User: How can a minibinder grip a site where acidic and basic side chains surround a small nonpolar patch, given that burying charges costs them their water? The target is an FMN-dependent NADPH-azoreductase from Afipia.

Target: MAAVKILVIPGSVRESAADVRLAAAIVKEIALADHEATRISLADFALPLHEDGESTTPSVALDLKRMIGAHHAVMLVTPERHALPPPLLLNALDWLASVRERNEPPQHAFRGKPFAIASISERADGIYAAVTLRQMLTAGFGAEVIAPQLIVARGNDAFDRMDRLQDDNEFAGMQALVRALIDAAQRMM

Starting binder: MTEKEKEIIRKSKEAFKDFIKKLKQAFKKYVRRLEEGDISPEDAFFRYLNEVETALIQLVKRLERAV

The two are predicted to dock like this:
Amino acid sequence: MAAVKILVIPGSVRESAADVRLAAAIVKEIALADHEATRISLADFALPLHEDGESTTPSVALDLKRMIGAHHAVMLVTPERHALPPPLLLNALDWLASVRERNEPPQHAFRGKPFAIASISERADGIYAAVTLRQMLTAGFGAEVIAPQLIVARGNDAFDRMDRLQDDNEFAGMQALVRALIDAAQRMM
Amino acid sequence: MTEKEKEIIRKSKEAFKDFIKKLKQAFKKYVRRLEEGDISPEDAFFRYLNEVETALIQLVKRLERAV
């Protein structure tokens, strides 16, 4: 079977951020599983704040939509900011929900491929950003979000010097999440 | 040259091009981390080495698939 292409989107743009480290660990796991990952930075997609009734679609919103369209699955990796995903990520998702090309149905960017959620927080019970994204993606956009998710605690302290997750359960959870997303993508290909 | 050999060469060239792109990106991230100043230069360097390792894994896997 051809390699699954997974788009990995961290919510932070600072390259030292904990969710960027988690995204790097996930990219490595996808590669070790003999599949392909593309990690992007939302800094490369300078989107204005989304407003209802916007008549002009920024070219970068179309670029992001087409990037998603070129991949078989999407891995969203979010930090927790005041119990929420960062505004930058929420705004990007809002634009993706509104972008349409020609005769596409609404929210086309979110259709026909699986989405997965990984979250990293300072708190052990840091599930809130993941719950928010799951609700937004499923109820809001009609996306297929796989049931497993990854919650990593302790922020930057979760990693060793080489960006490996130190907790065996979190590491196994990351491997299981990647496997589940690959399997879901293969069923929908 | 056979059609199979032509396809191996094409896929291998694509894999190597992608590898070089990923190496450039890894170095840019290393520089950004140094500029951000949130982590030590030593930690930034080890993260760079980890990203180089990941790019190499991807290259090897793609070359293996091309054969």

Expert: It has to match both shape and charge. All structures and outcomes here are computed, with no measured affinities behind them.

User: Binder I57 touches target K28, A31 and L32. How does I57->V change binding?

Expert: It sharply erodes predicted binding, leaving no reliable placement. Valine may be too short to fill this patch.

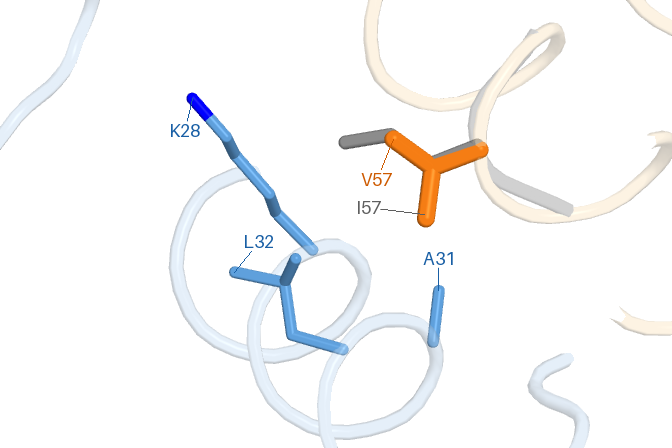
I57->V beside target K28, A31 and L32, with the old side chain gray, the new orange and target residues blue. Only one of the repeated predictions is pictured each time, with dashes for its possible hydrogen bonds; the description keeps to bonds found in a majority of the models.

User: Binder E36 hydrogen-bonds to target E15 and S16; binder D43 pairs with target R161. Is E36->H + D43->Q worth keeping?

Expert: No, predicted binding declines steeply, and docking becomes uncertain. Lost polar contacts may be responsible, but neither mutation is isolated.

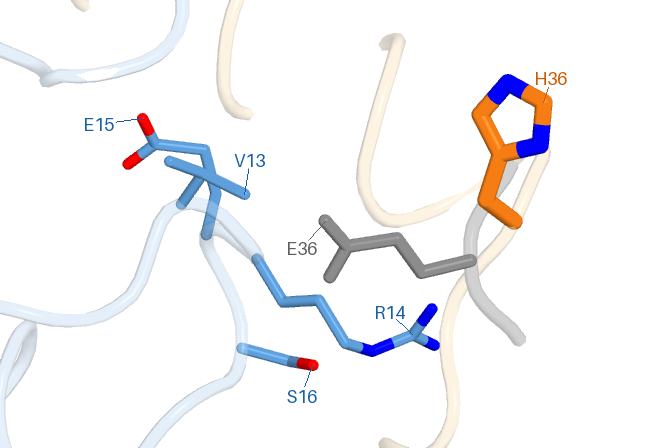
E36->H, overlaid on the earlier pose, near target R14, E15 and S16.

User: Binder D38 pairs with target R14, and binder R47 meets target S16, R21 and D163. Does D38->Q + R47->E hold on differently?

Expert: Yes, its predicted hold is far weaker, with no dependable pose. Removing both salt bridges and putting an acid near target D163 could explain it.

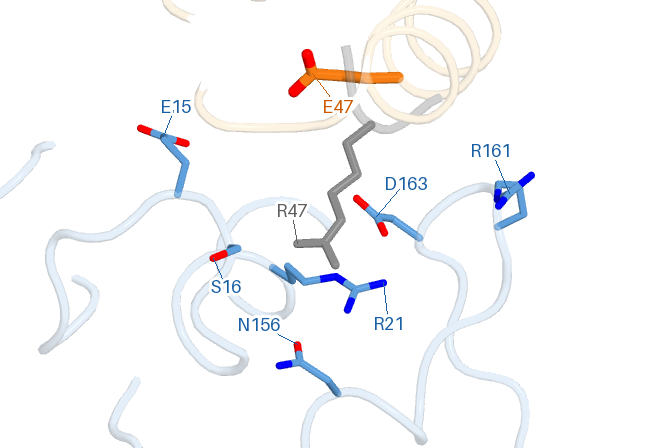
R47->E near target S16, R21 and D163.

User: Binder K29 touches target E15, while binder R47 lies against target R21 and D163. True or false: K29->R + R47->M strengthens binding.

Expert: True, predicted binding improves, making this the running best. R29 forms a salt bridge with target E15, and M47 still touches target R21 and D163, probably relieving repulsion from R21. Either could be responsible.

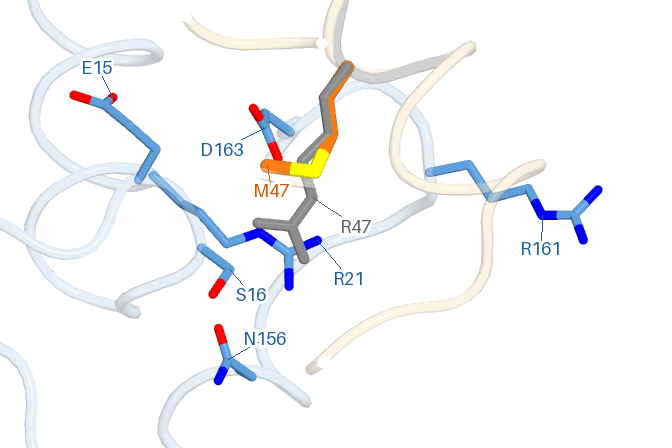
R47->M near target S16, R21 and D163.

User: Binder L49 has no lasting target contact. Should I prioritize L49->R?

Expert: No, expected binding falls sharply. R49 reaches target M162, but binder N50 no longer nestles there, and binder D38 loses its hydrogen bond to target S16. The charge may disturb the binder's own packing.

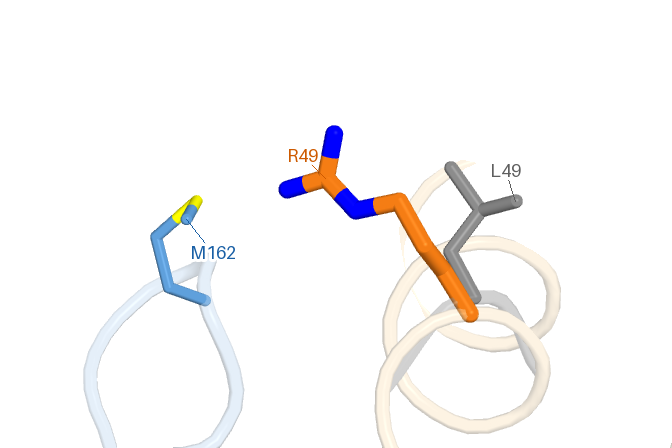
L49->R beside target M162.

User: Binder K22 grazes target A37. Briefly, what does K22->R do?

Expert: It boosts predicted binding and joins the running best. Arginine hydrogen-bonds to the backbone of target A37, probably helped by its longer reach.

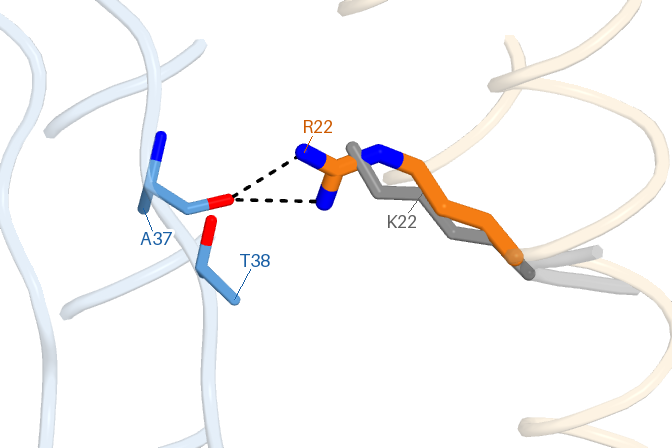
K22->R beside target A37 and T38.

User: Binder Q58 now rests against target E36. Would Q58->F be worth adopting?

Expert: Yes, modelled binding improves, so it carries forward. The ring spans target V27, A31, E36 and A37, likely burying nonpolar surface. Binder R22 also gains a salt bridge to target E36.

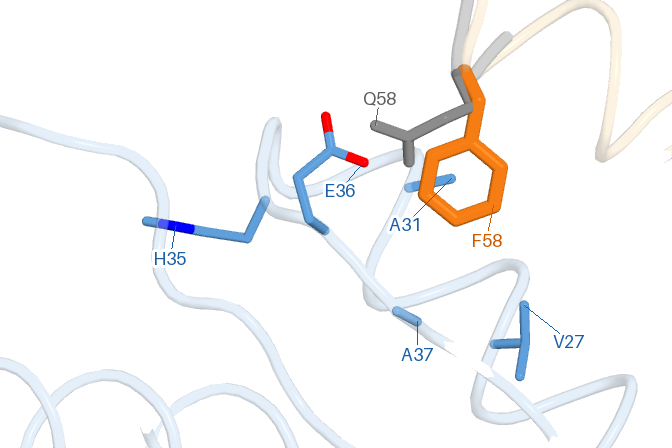
Q58->F among target V27, A31, E36 and A37.

User: Binder E36 touches target R14 and hydrogen-bonds to E15 and S16. With E36->F, does the grip change?

Expert: Not really; the prediction is similar, and the running best stays. F36 loses the hydrogen bonds but lies against target R14, which may compensate.

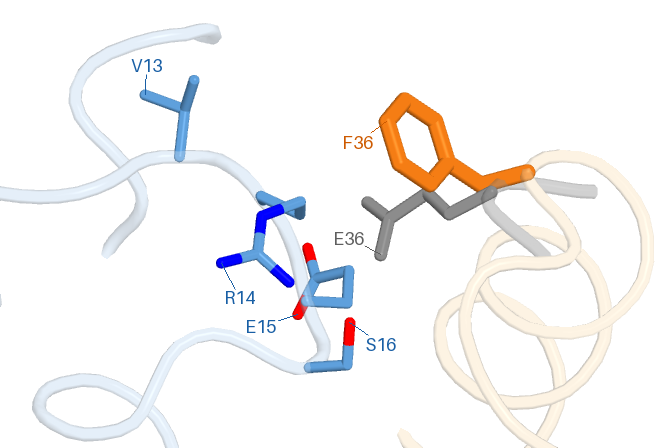
E36->F near target R14, E15 and S16.

User: Binder I57 contacts target K28, A31 and L32. True or false: I57->Y strengthens binding.

Expert: False; predicted binding weakens. Tyrosine keeps target K28 and L32 but loses A31, suggesting its ring fits less snugly.

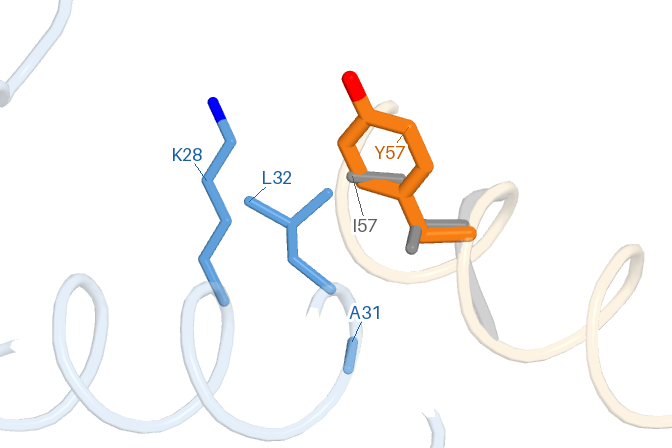
I57->Y beside target K28, A31 and L32.

User: Binder M47 touches target R21 and D163. Does M47->Q deserve priority?

Expert: Not particularly; computed binding is about the same, so M47 stays. Glutamine retains only target D163, suggesting the R21 contact is dispensable.

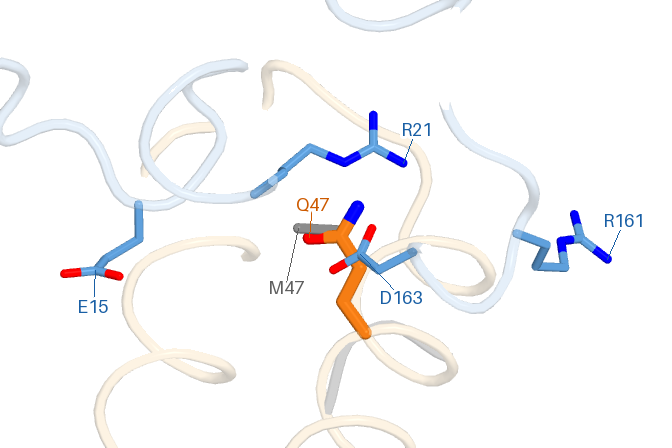
M47->Q near target R21 and D163.

User: Binder R32 touches target E15; binder F58 covers target V27, A31, E36 and A37. How does R32->K + F58->V affect binding?

Expert: It greatly erodes predicted binding. K32 adds a hydrogen bond to the backbone of target V13, but V58 only brushes target A31, and binder R22 and E51 lose salt bridges. Losing the ring is a plausible cause, though this round cannot separate the mutations.

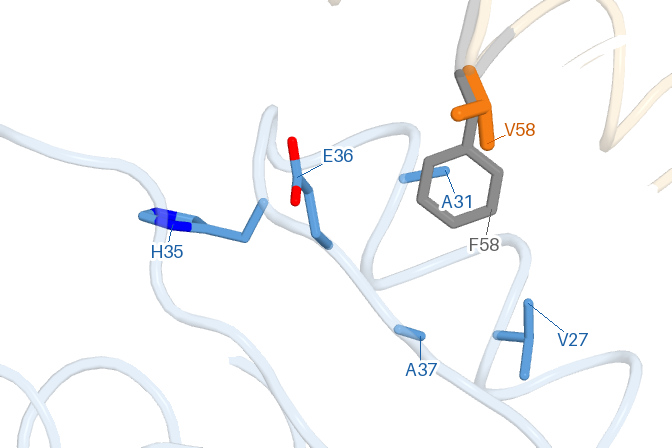
F58->V among target V27, A31, E36 and A37.

User: Binder I39 touches target S16, and binder I57 meets target K28, A31 and L32. Is I39->Q + I57->Y worth keeping?

Expert: No, modelled binding declines. Q39 still reaches target S16, while Y57 again misses target A31. Tyrosine alone fares similarly, so it may account for the decline.

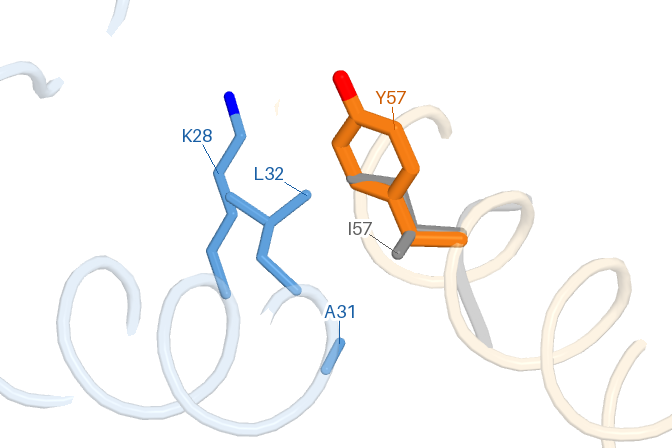
I57->Y beside target K28, A31 and L32.

User: Binder F58 covers the patch around target A31, and binder R62 pairs with target E36. Does F58->I + R62->F alter the hold?

Expert: Yes, the predicted hold loosens greatly. I58 reaches only target A31, and F62 touches target E36 without a salt bridge. Both losses probably matter.

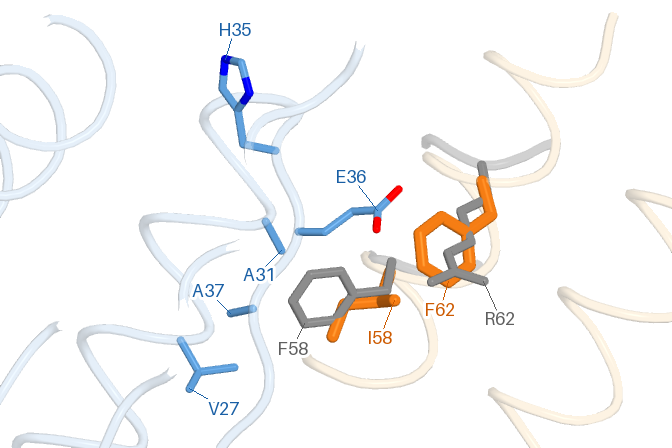
F58->I + R62->F near target V27, A31, E36 and A37.

User: Binder R33 pairs with target E15, and binder R65 with target D34 and E36. True or false: R33->Y + R65->Y strengthens binding.

Expert: False; predicted binding gets much weaker. Y33 merely touches target E15, and Y65 makes no persistent contact. Neutral rings likely cannot replace the arginines' salt bridges and backbone hydrogen bonds, though each mutation's share is unknown.

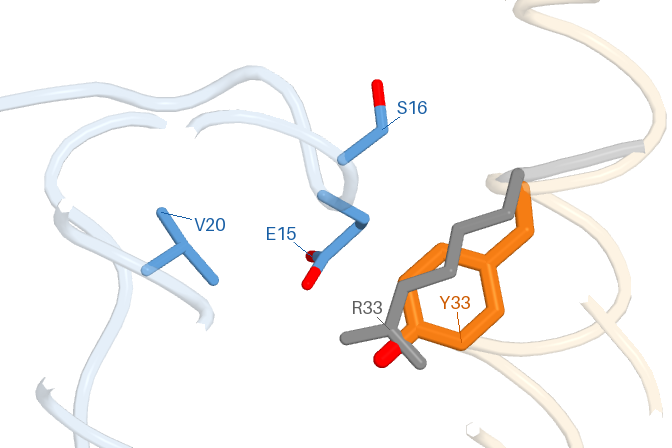
R33->Y near target E15, S16 and V20.

User: Binder F58 lies across target V27, A31, E36 and A37. Should I prioritize F58->R?

Expert: No, expected binding falls steeply. R58 pairs with target D34 and touches target E36 but abandons the nonpolar patch. Binder R62 and R65 lose their bridges to target E36, perhaps through crowding of positive charges.

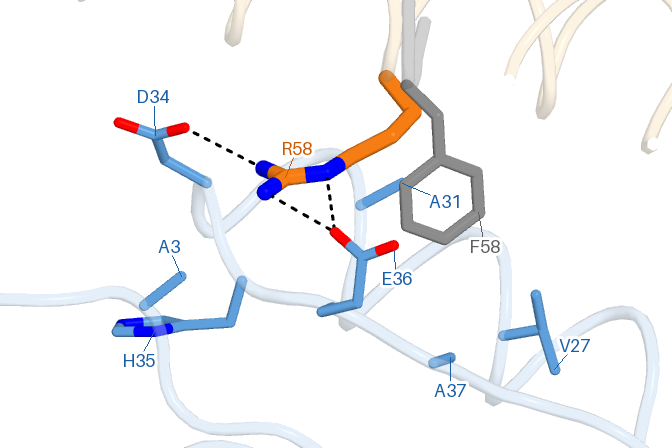
F58->R near target V27, A31, D34 and E36.

User: Binder D38 pairs with target R14 and hydrogen-bonds to target S16. What does D38->I do?

Expert: It leaves predicted binding about as is, so D38 stays. Isoleucine rests against both residues, perhaps trading polar bonds for packing.

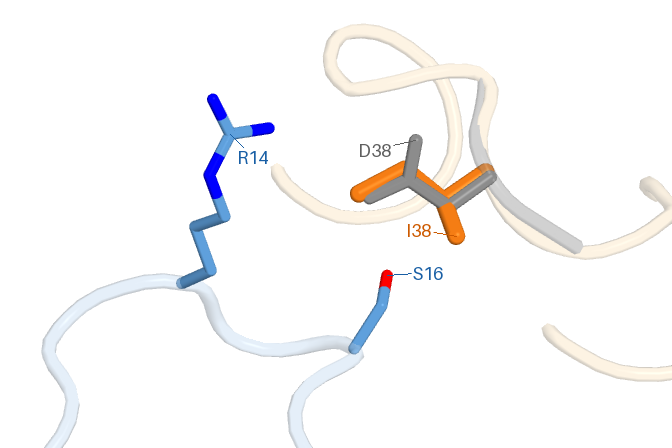
D38->I beside target R14 and S16.

User: Which design is best overall, and what does this target want?

Expert: The best carries K22->R + K29->R + R47->M + Q58->F. It is predicted to bind far better than the start, with a confidently modelled interface.

Final binder: MTEKEKEIIRKSKEAFKDFIKRLKQAFKRYVRRLEEGDISPEDAFFMYLNEVETALIFLVKRLERAV

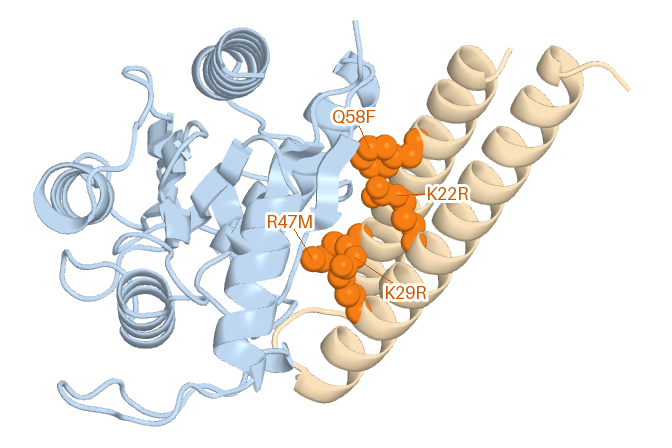
The final complex, with the target pale blue, the binder pale orange and side chains differing from the start as orange spheres.

The predictions favor well-fitted nonpolar side chains over target V27, A31 and L32: phenylalanine at binder position 58, and isoleucine rather than valine or tyrosine at 57. Around these, they favor binder arginines facing target acids and backbone: R22 at target E36 and A37 and, judging only from paired mutations, R29 and R33 at target E15, R62 at target E36, and R65 at target D34 and E36.

Binder position 47, between opposite charges, accepts neutral methionine or glutamine, while binder positions 36 and 38 each tolerate the hydrophobic replacement tried. The predictions argue against arginine at binder positions 49 or 58, against combinations that shrink F58, and against replacing several salt-bridging residues at once.